Reading a nanobody interface on the FlgM C-terminal domain

The starting design is a nanobody that sets all three CDR loops against a largely helical surface of its target, an anti-sigma-28 factor FlgM C-terminal domain-containing protein from a Calditrichota bacterium. Every complex here is a computed model, and every binding outcome is a prediction rather than a measurement.

Target sequence: MKKLISENTIEELYNSGKMRLEVDMADTIVTPQAQNSAQKLGVELVEIKTKSKVSYADKQKIINEVQKHFSGGRFSKSKIENAIHNVLAGLNDLS

Starting nanobody: QVQLVESGGGLVQAGGSLRLSCAASRSISGFFRMGWYRQAPGKQRELVADIDILGGTNYADSVKGRFTIARDNAKNTAYLQMNSLKPEDTAVYYCNAPYDPLRGYQLWGQGTQVTVSS

Folding the sequences together gives this model.
Amino acid sequence: MKKLISENTIEELYNSGKMRLEVDMADTIVTPQAQNSAQKLGVELVEIKTKSKVSYADKQKIINEVQKHFSGGRFSKSKIENAIHNVLAGLNDLS
Amino acid sequence: QVQLVESGGGLVQAGGSLRLSCAASRSISGFFRMGWYRQAPGKQRELVADIDILGGTNYADSVKGRFTIARDNAKNTAYLQMNSLKPEDTAVYYCNAPYDPLRGYQLWGQGTQVTVSS
Repeated sequence: MKKLISENTIEELYNSGKMRLEVDMADTIVTPQAQNSAQKLGVELVEIKTKSKVSYADKQKIINEVQKHFSGGRFSKSKIENAIHNVLAGLNDLS
Repeated sequence: QVQLVESGGGLVQAGGSLRLSCAASRSISGFFRMGWYRQAPGKQRELVADIDILGGTNYADSVKGRFTIARDNAKNTAYLQMNSLKPEDTAVYYCNAPYDPLRGYQLWGQGTQVTVSS
């Protein structure tokens, strides 16, 4: 479930004296009203990336498919596990 | 947004060699597979070579023994060494990188022209 940044969210930050809000756009919805309010009040919306977008179920599917692709005994368990790690890490970097 | 940029194309005489490079704007260490496709005018795009994350390679029959694919994770680059070039190798060469072993998140470069004169 994505986080919601509404006009009220911006107003509460402004009233508390906070002029900066860090937002992960892949995990957050910012309403048009919130964007307008931030511009009016001088609240800076700063885009950041904080976490993976790949769900646990998707990660498990990827693990299974990498193992299947390299099954057949040509590669050691540790080599396949390293490949899995690198694939999952690469997906996090892209998100 | 990851970008792939091909280079190394050009005009070469038959029997000559070229090395194509595909530079990625981010780390390729997690790329499950990288590959080269080519498309000649009036023809469908075809696979030339690919290389998986553990170094396994696959080549089209028409290029086996003449072309070699490699990847260099430290430089975020894949290479296609093309030797003994023939006029039939004339095409636009595209780099391709499916990220996900199943999902088909595919990146394509814009292509580099290779022209082999007889």

Numbering runs sequentially along each chain, with no antibody scheme. The binder's Phe32 in CDR1 and Asp52, Ile53 and Leu54 in CDR2 gather around target Phe70. In CDR3, binder Tyr99, Pro101 and Leu102 rest on target Leu94, Ile62 and Glu65 respectively, while Arg103 forms a salt bridge with target Asp58. Binder Val2 also meets target Leu94, and binder Arg26 hydrogen-bonds to the backbone of target Asp93.

Each candidate is an edit to the binder, built on and compared with the incumbent, meaning the best design so far.

1. What F32H is predicted to do to binding is weaken it. In CDR1, Phe32 lies against target Val66, His69, Phe70 and Val87, a mostly greasy patch. Histidine keeps a flat ring but is smaller and more polar, so it probably covers that patch less well. The variant has no reliable placement to inspect.

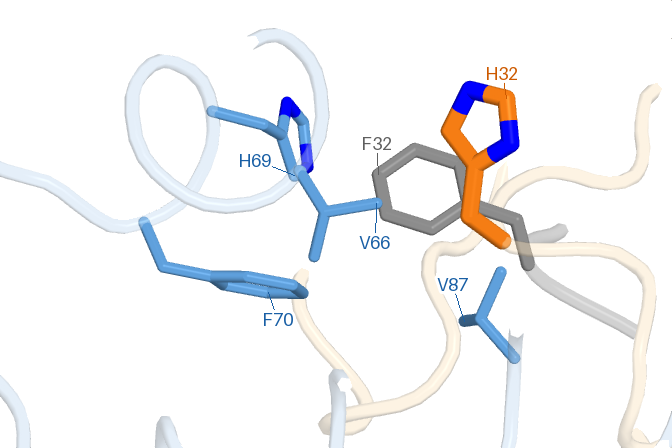
F32H beside target Val66, His69, Phe70 and Val87, with the old side chain in gray, the new one in orange and target residues in blue. Throughout, dashed lines are the polar contacts of just the one model drawn; only those that persist from model to model count as bonds in the text.

2. In simulations of the complex, the L54P variant is predicted to bind less favorably than the incumbent. Leu54 in CDR2 nestles among target Phe70, Phe75 and Ala83, whereas the proline variant finds no convincing pose. Proline has less reach and restricts the backbone, either of which could spoil the fit.

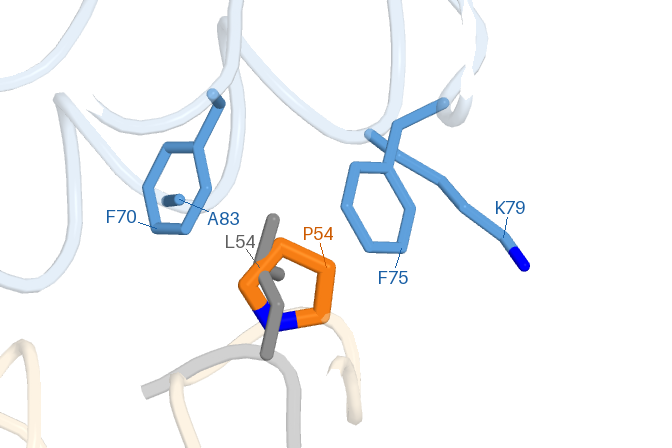
L54P with target Phe70, Phe75, Lys79 and Ala83.

3. Predicted consequence of L54F: weakened binding. An aromatic ring might seem a natural partner for target Phe70 and Phe75, but the model cannot settle on a complex. Being hydrophobic is apparently not enough here, and the rigid ring may fit poorly where leucine sits.

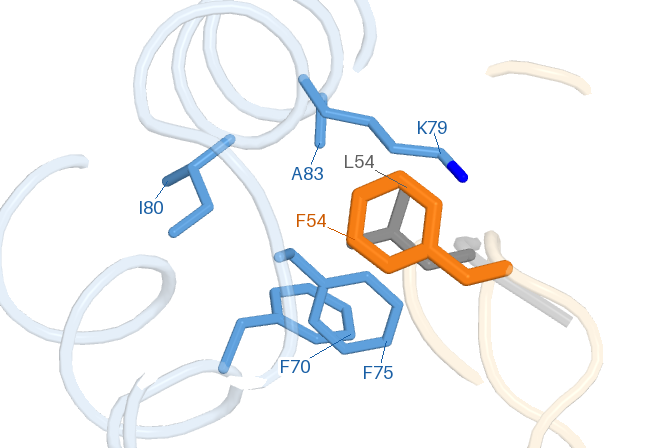
L54F with target Phe70, Phe75, Lys79, Ile80 and Ala83.

4. With L54W, modeled binding weakens. Tryptophan brings a much bigger ring system to leucine's spot by target Phe70, Phe75 and Ala83. Crowding is a reasonable guess, though the pose is too uncertain to show it.

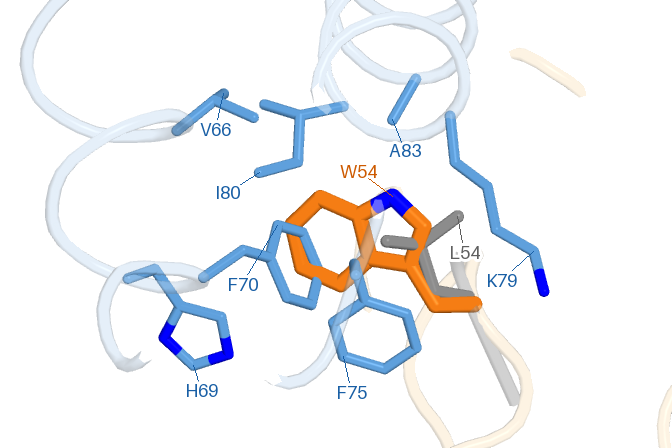
L54W laid onto the earlier design's pose, with target residues including Phe70, Phe75 and Ala83.

5. What L54I is expected to do to binding is weaken it, again leaving no dependable pose. Isoleucine matches leucine in size and greasiness but branches closer to the backbone. That suggests shape matters, either for meeting the target's two phenylalanines or for the loop's own conformation.

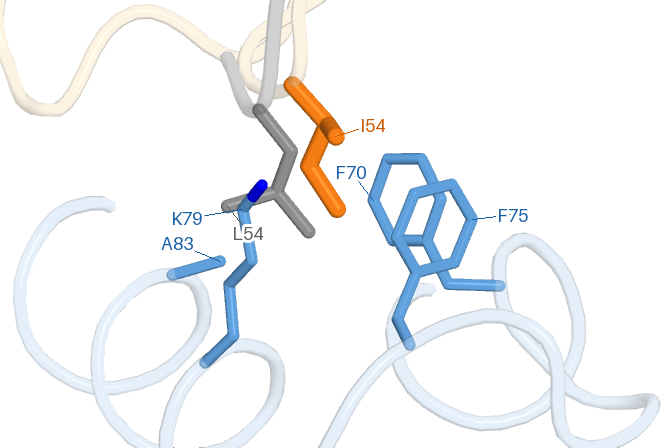
L54I with target Phe70, Phe75, Lys79 and Ala83.

6. The I53P variant is predicted to bind less favorably than the incumbent. Ile53 in CDR2 presses against target Phe70 and Ala83, and with proline the binder's placement becomes uncertain. Proline offers less nonpolar surface and removes a backbone NH, so both packing and loop geometry may suffer.

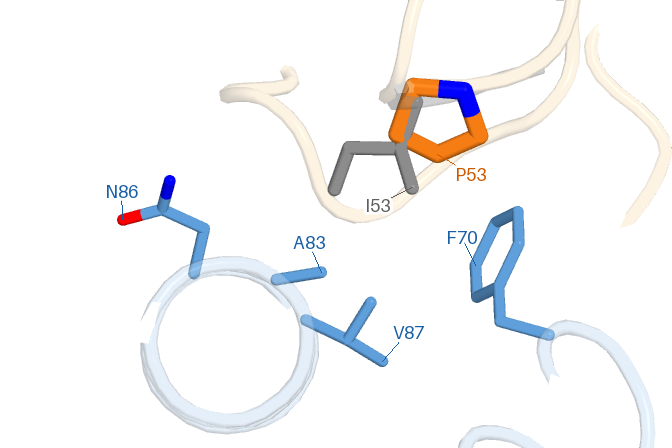
I53P laid onto the earlier design's pose, with target Phe70, Ala83, Asn86 and Val87.

7. Computed consequence of G30D: weakened binding. Gly30 in CDR1 only grazes target Asn86 and Val87, and the aspartate variant yields no trustworthy complex. There may be little room for a charged side chain so near the helix, or the loop may need glycine's flexibility.

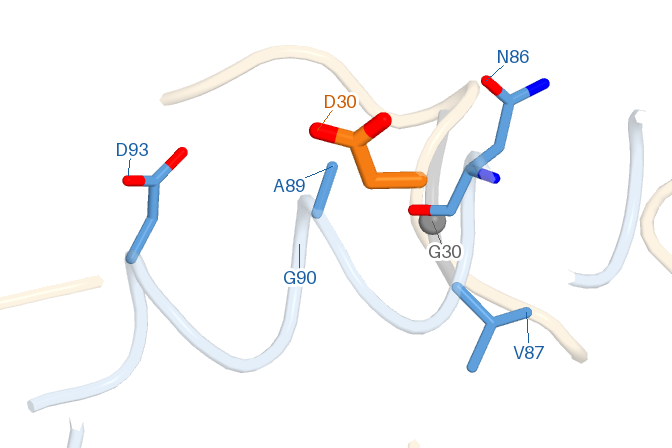
G30D with target Asn86, Val87, Ala89, Gly90 and Asp93.

8. With Y99M, predicted binding holds steady. Tyr99 in CDR3 leans on target Leu94, while methionine just brushes target Val87. Giving up the ring contact costs little, so it seems not to be essential in this design. The incumbent stays.

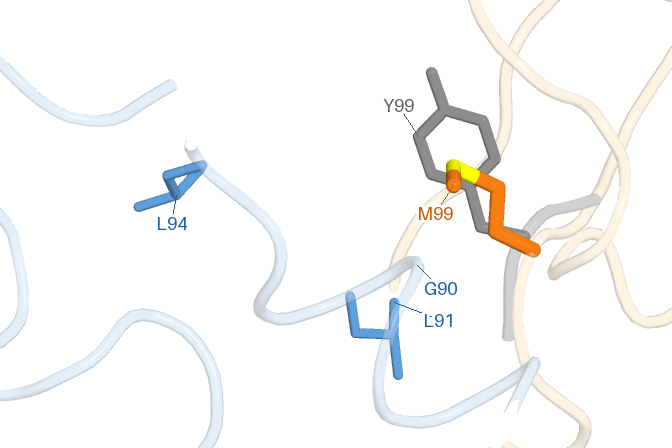
Y99M with target Gly90, Leu91 and Leu94.

9. What L54S does to modeled binding is weaken it. Small, polar serine has little to offer target Phe70, Phe75 and Ala83 in place of leucine's hydrocarbon, and no clear pose emerges. Since larger residues also fare worse, the position seems to need a particular nonpolar shape.

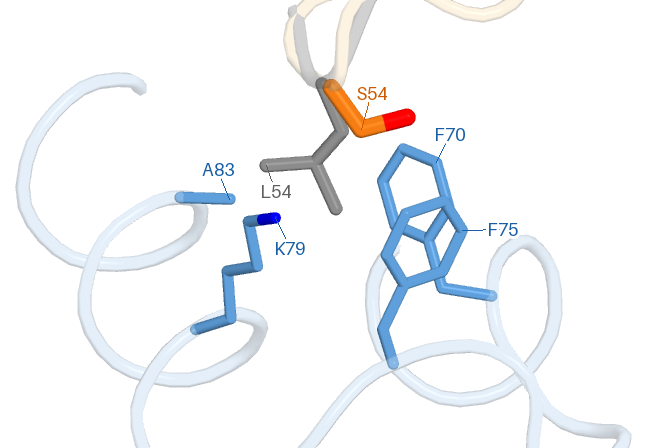
L54S laid onto the earlier design's pose, with target Phe70, Phe75, Lys79 and Ala83.

10. From simulations of the complex, the L54H variant is expected to bind less favorably than the incumbent. Histidine puts a polar ring where leucine meets the target's phenylalanines, plausibly a mismatch in both shape and chemistry. Its own contacts cannot be read with any confidence.

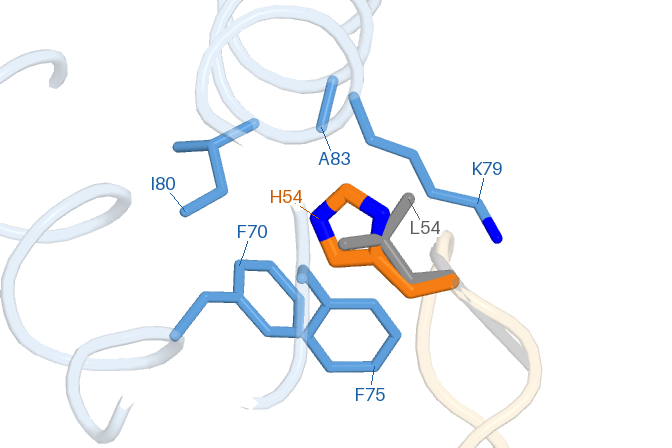
L54H laid onto the earlier design's pose, with target Phe70, Phe75, Lys79, Ile80 and Ala83.

11. Expected consequence of Y99F: preserved binding. Phenylalanine keeps tyrosine's contact with target Leu94 and adds target Leu91, both suitable partners for a nonpolar ring. The hydroxyl looks dispensable, but the added contact brings no clear gain, and Tyr99 stays.

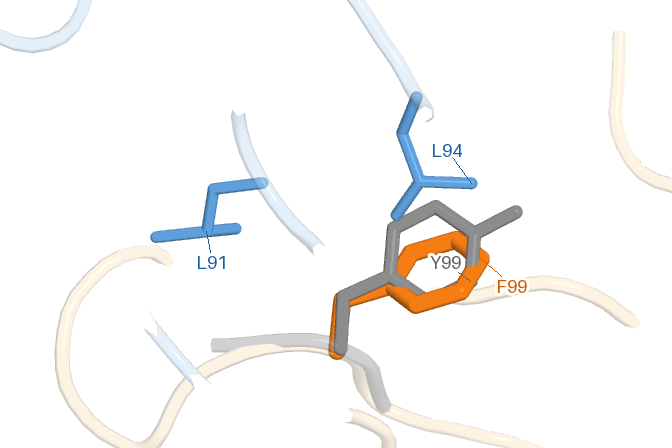
Y99F with target Leu91 and Leu94, the old binder laid onto the new pose.

12. With R103K, computed binding holds steady. Arg103 in CDR3 pairs with target Asp58, while lysine keeps the positive charge but makes no lasting target contact. The salt bridge therefore seems to contribute little, as is common for ion pairs exposed to water. The edit is not kept.

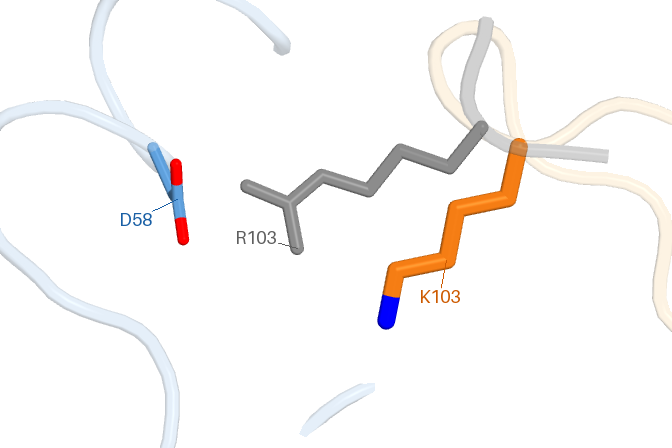
R103K with target Asp58.

13. What I53M is predicted to do to binding is leave it as is. Flexible, nonpolar methionine retains isoleucine's contacts with target Phe70 and Ala83 and also reaches Val87. Binder Asp52 gains a hydrogen bond to target His69, while binder Leu54 loses touch with Ala83. These shifts may cancel out, and Ile53 stays.

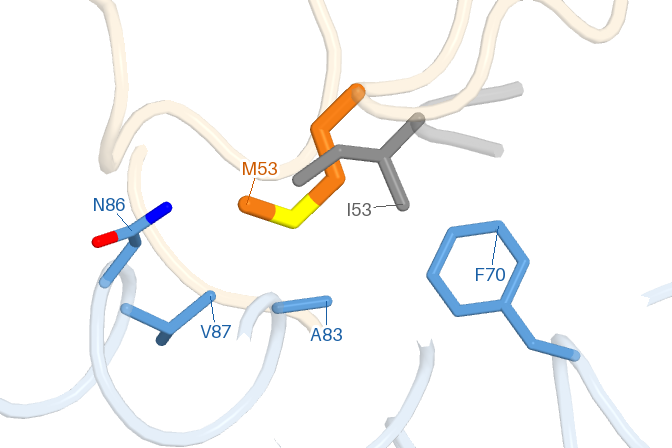
I53M with target Phe70, Ala83, Asn86 and Val87.

14. The F32K variant is predicted to bind less favorably than the incumbent and has no well-defined pose. Lysine trades the ring that covers target Val66, His69, Phe70 and Val87 for a flexible, charged chain. As with histidine, the likely problem is polarity at a site suited to a broad hydrophobic face.

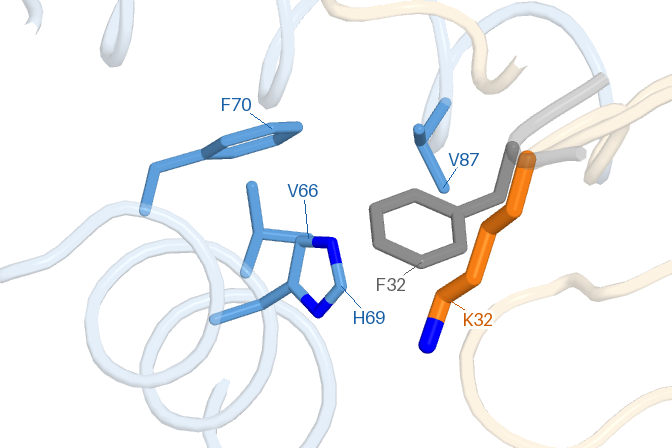
F32K laid onto the earlier design's pose, with target Val66, His69, Phe70 and Val87.

15. Predicted consequence of G104V: greatly strengthened binding. Neither glycine nor valine at this CDR3 position makes a steady contact with the target, but the neighbors shift. Binder Tyr105 now lies against target Val54 and hydrogen-bonds to Asp58, and binder Tyr99 picks up target Gly90, while binder Pro101 leaves target Ile62. Valine allows far fewer backbone conformations than glycine, so it may hold the loop in a shape that presents Tyr105 to the target. This candidate becomes the incumbent.

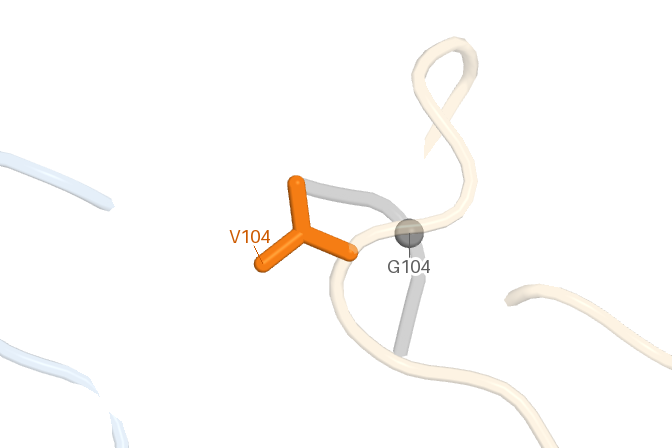
G104V with the old binder laid onto the new pose and no target residue close enough to draw.

16. With R33F added to the G104V incumbent, predicted binding improves. Arg33 in CDR1 only skims target His69, whereas phenylalanine sits firmly against it, and an uncharged ring is plausibly the better partner for histidine. Relative to the incumbent, binder Phe32 also gains contact with target Val87 and binder Asp52 gains a hydrogen bond to His69, while binder Arg26 loses some packing against target Asp93. The edit is carried forward alongside G104V.

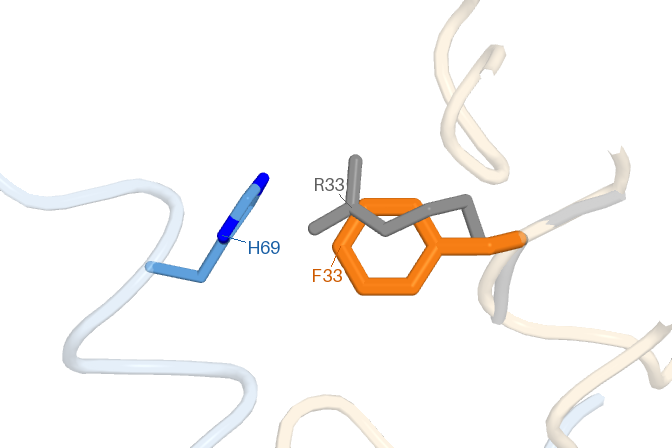
R33F with target His69.

17. What L102S does to computed binding is leave it as is. Leu102 in CDR3 rests against target Glu65, and serine hydrogen-bonds to that residue instead. Binder Asp100 also ends up close to Glu65, and repulsion between the two negative charges may offset any benefit. Leu102 stays.

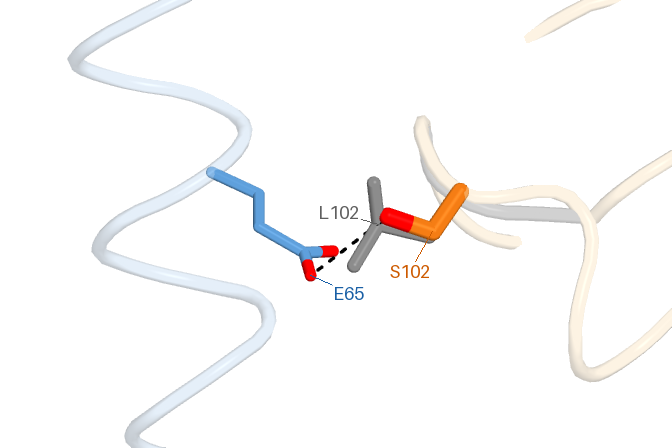
L102S with target Glu65.

The best design overall is R33F+G104V, with a confidently modeled interface and far better predicted binding than the start.

Final nanobody: QVQLVESGGGLVQAGGSLRLSCAASRSISGFFFMGWYRQAPGKQRELVADIDILGGTNYADSVKGRFTIARDNAKNTAYLQMNSLKPEDTAVYYCNAPYDPLRVYQLWGQGTQVTVSS

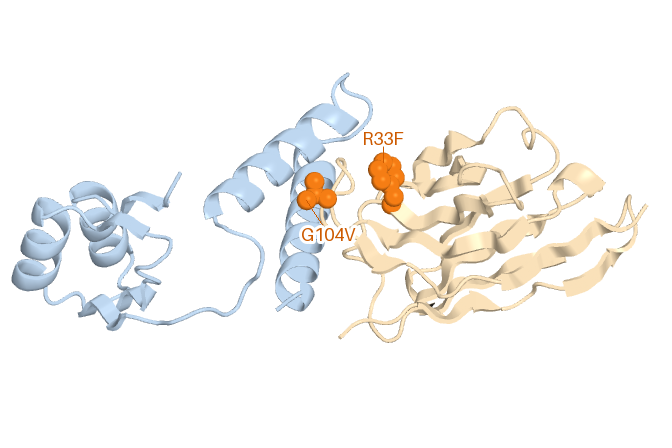
The final complex, with the target in pale blue, the binder in pale orange and the side chains that differ from the start as orange spheres.

So what does this target want? The predictions favor hydrophobic coverage of the patch around target Phe70. That means phenylalanine at binder position 32, isoleucine or methionine at 53, and leucine at 54, where every replacement tried fares worse. Next to that patch, target His69 is well served by binder Phe33 and a hydrogen bond from binder Asp52.

In CDR3, the models favor valine over glycine at 104, apparently for loop shape. In the final complex, binder Tyr105 spans target Val54, Ile62, Leu91 and Leu94 and hydrogen-bonds to Asp58, though it is never edited to test its role. Binder Tyr99 covers target Gly90, Leu91 and Leu94, and binder Arg26 forms a salt bridge with target Asp93. Positions 99, 102 and 103 tolerate the swaps tried, although 99 and 103 are tested only before G104V.

The predictions argue against polar or charged residues at binder position 32, aspartate at 30, proline at 53, and changing the size or branching of Leu54. They also caution against judging an edit by its own contacts alone, since the largest predicted gain comes from a residue with no steady hold on the target.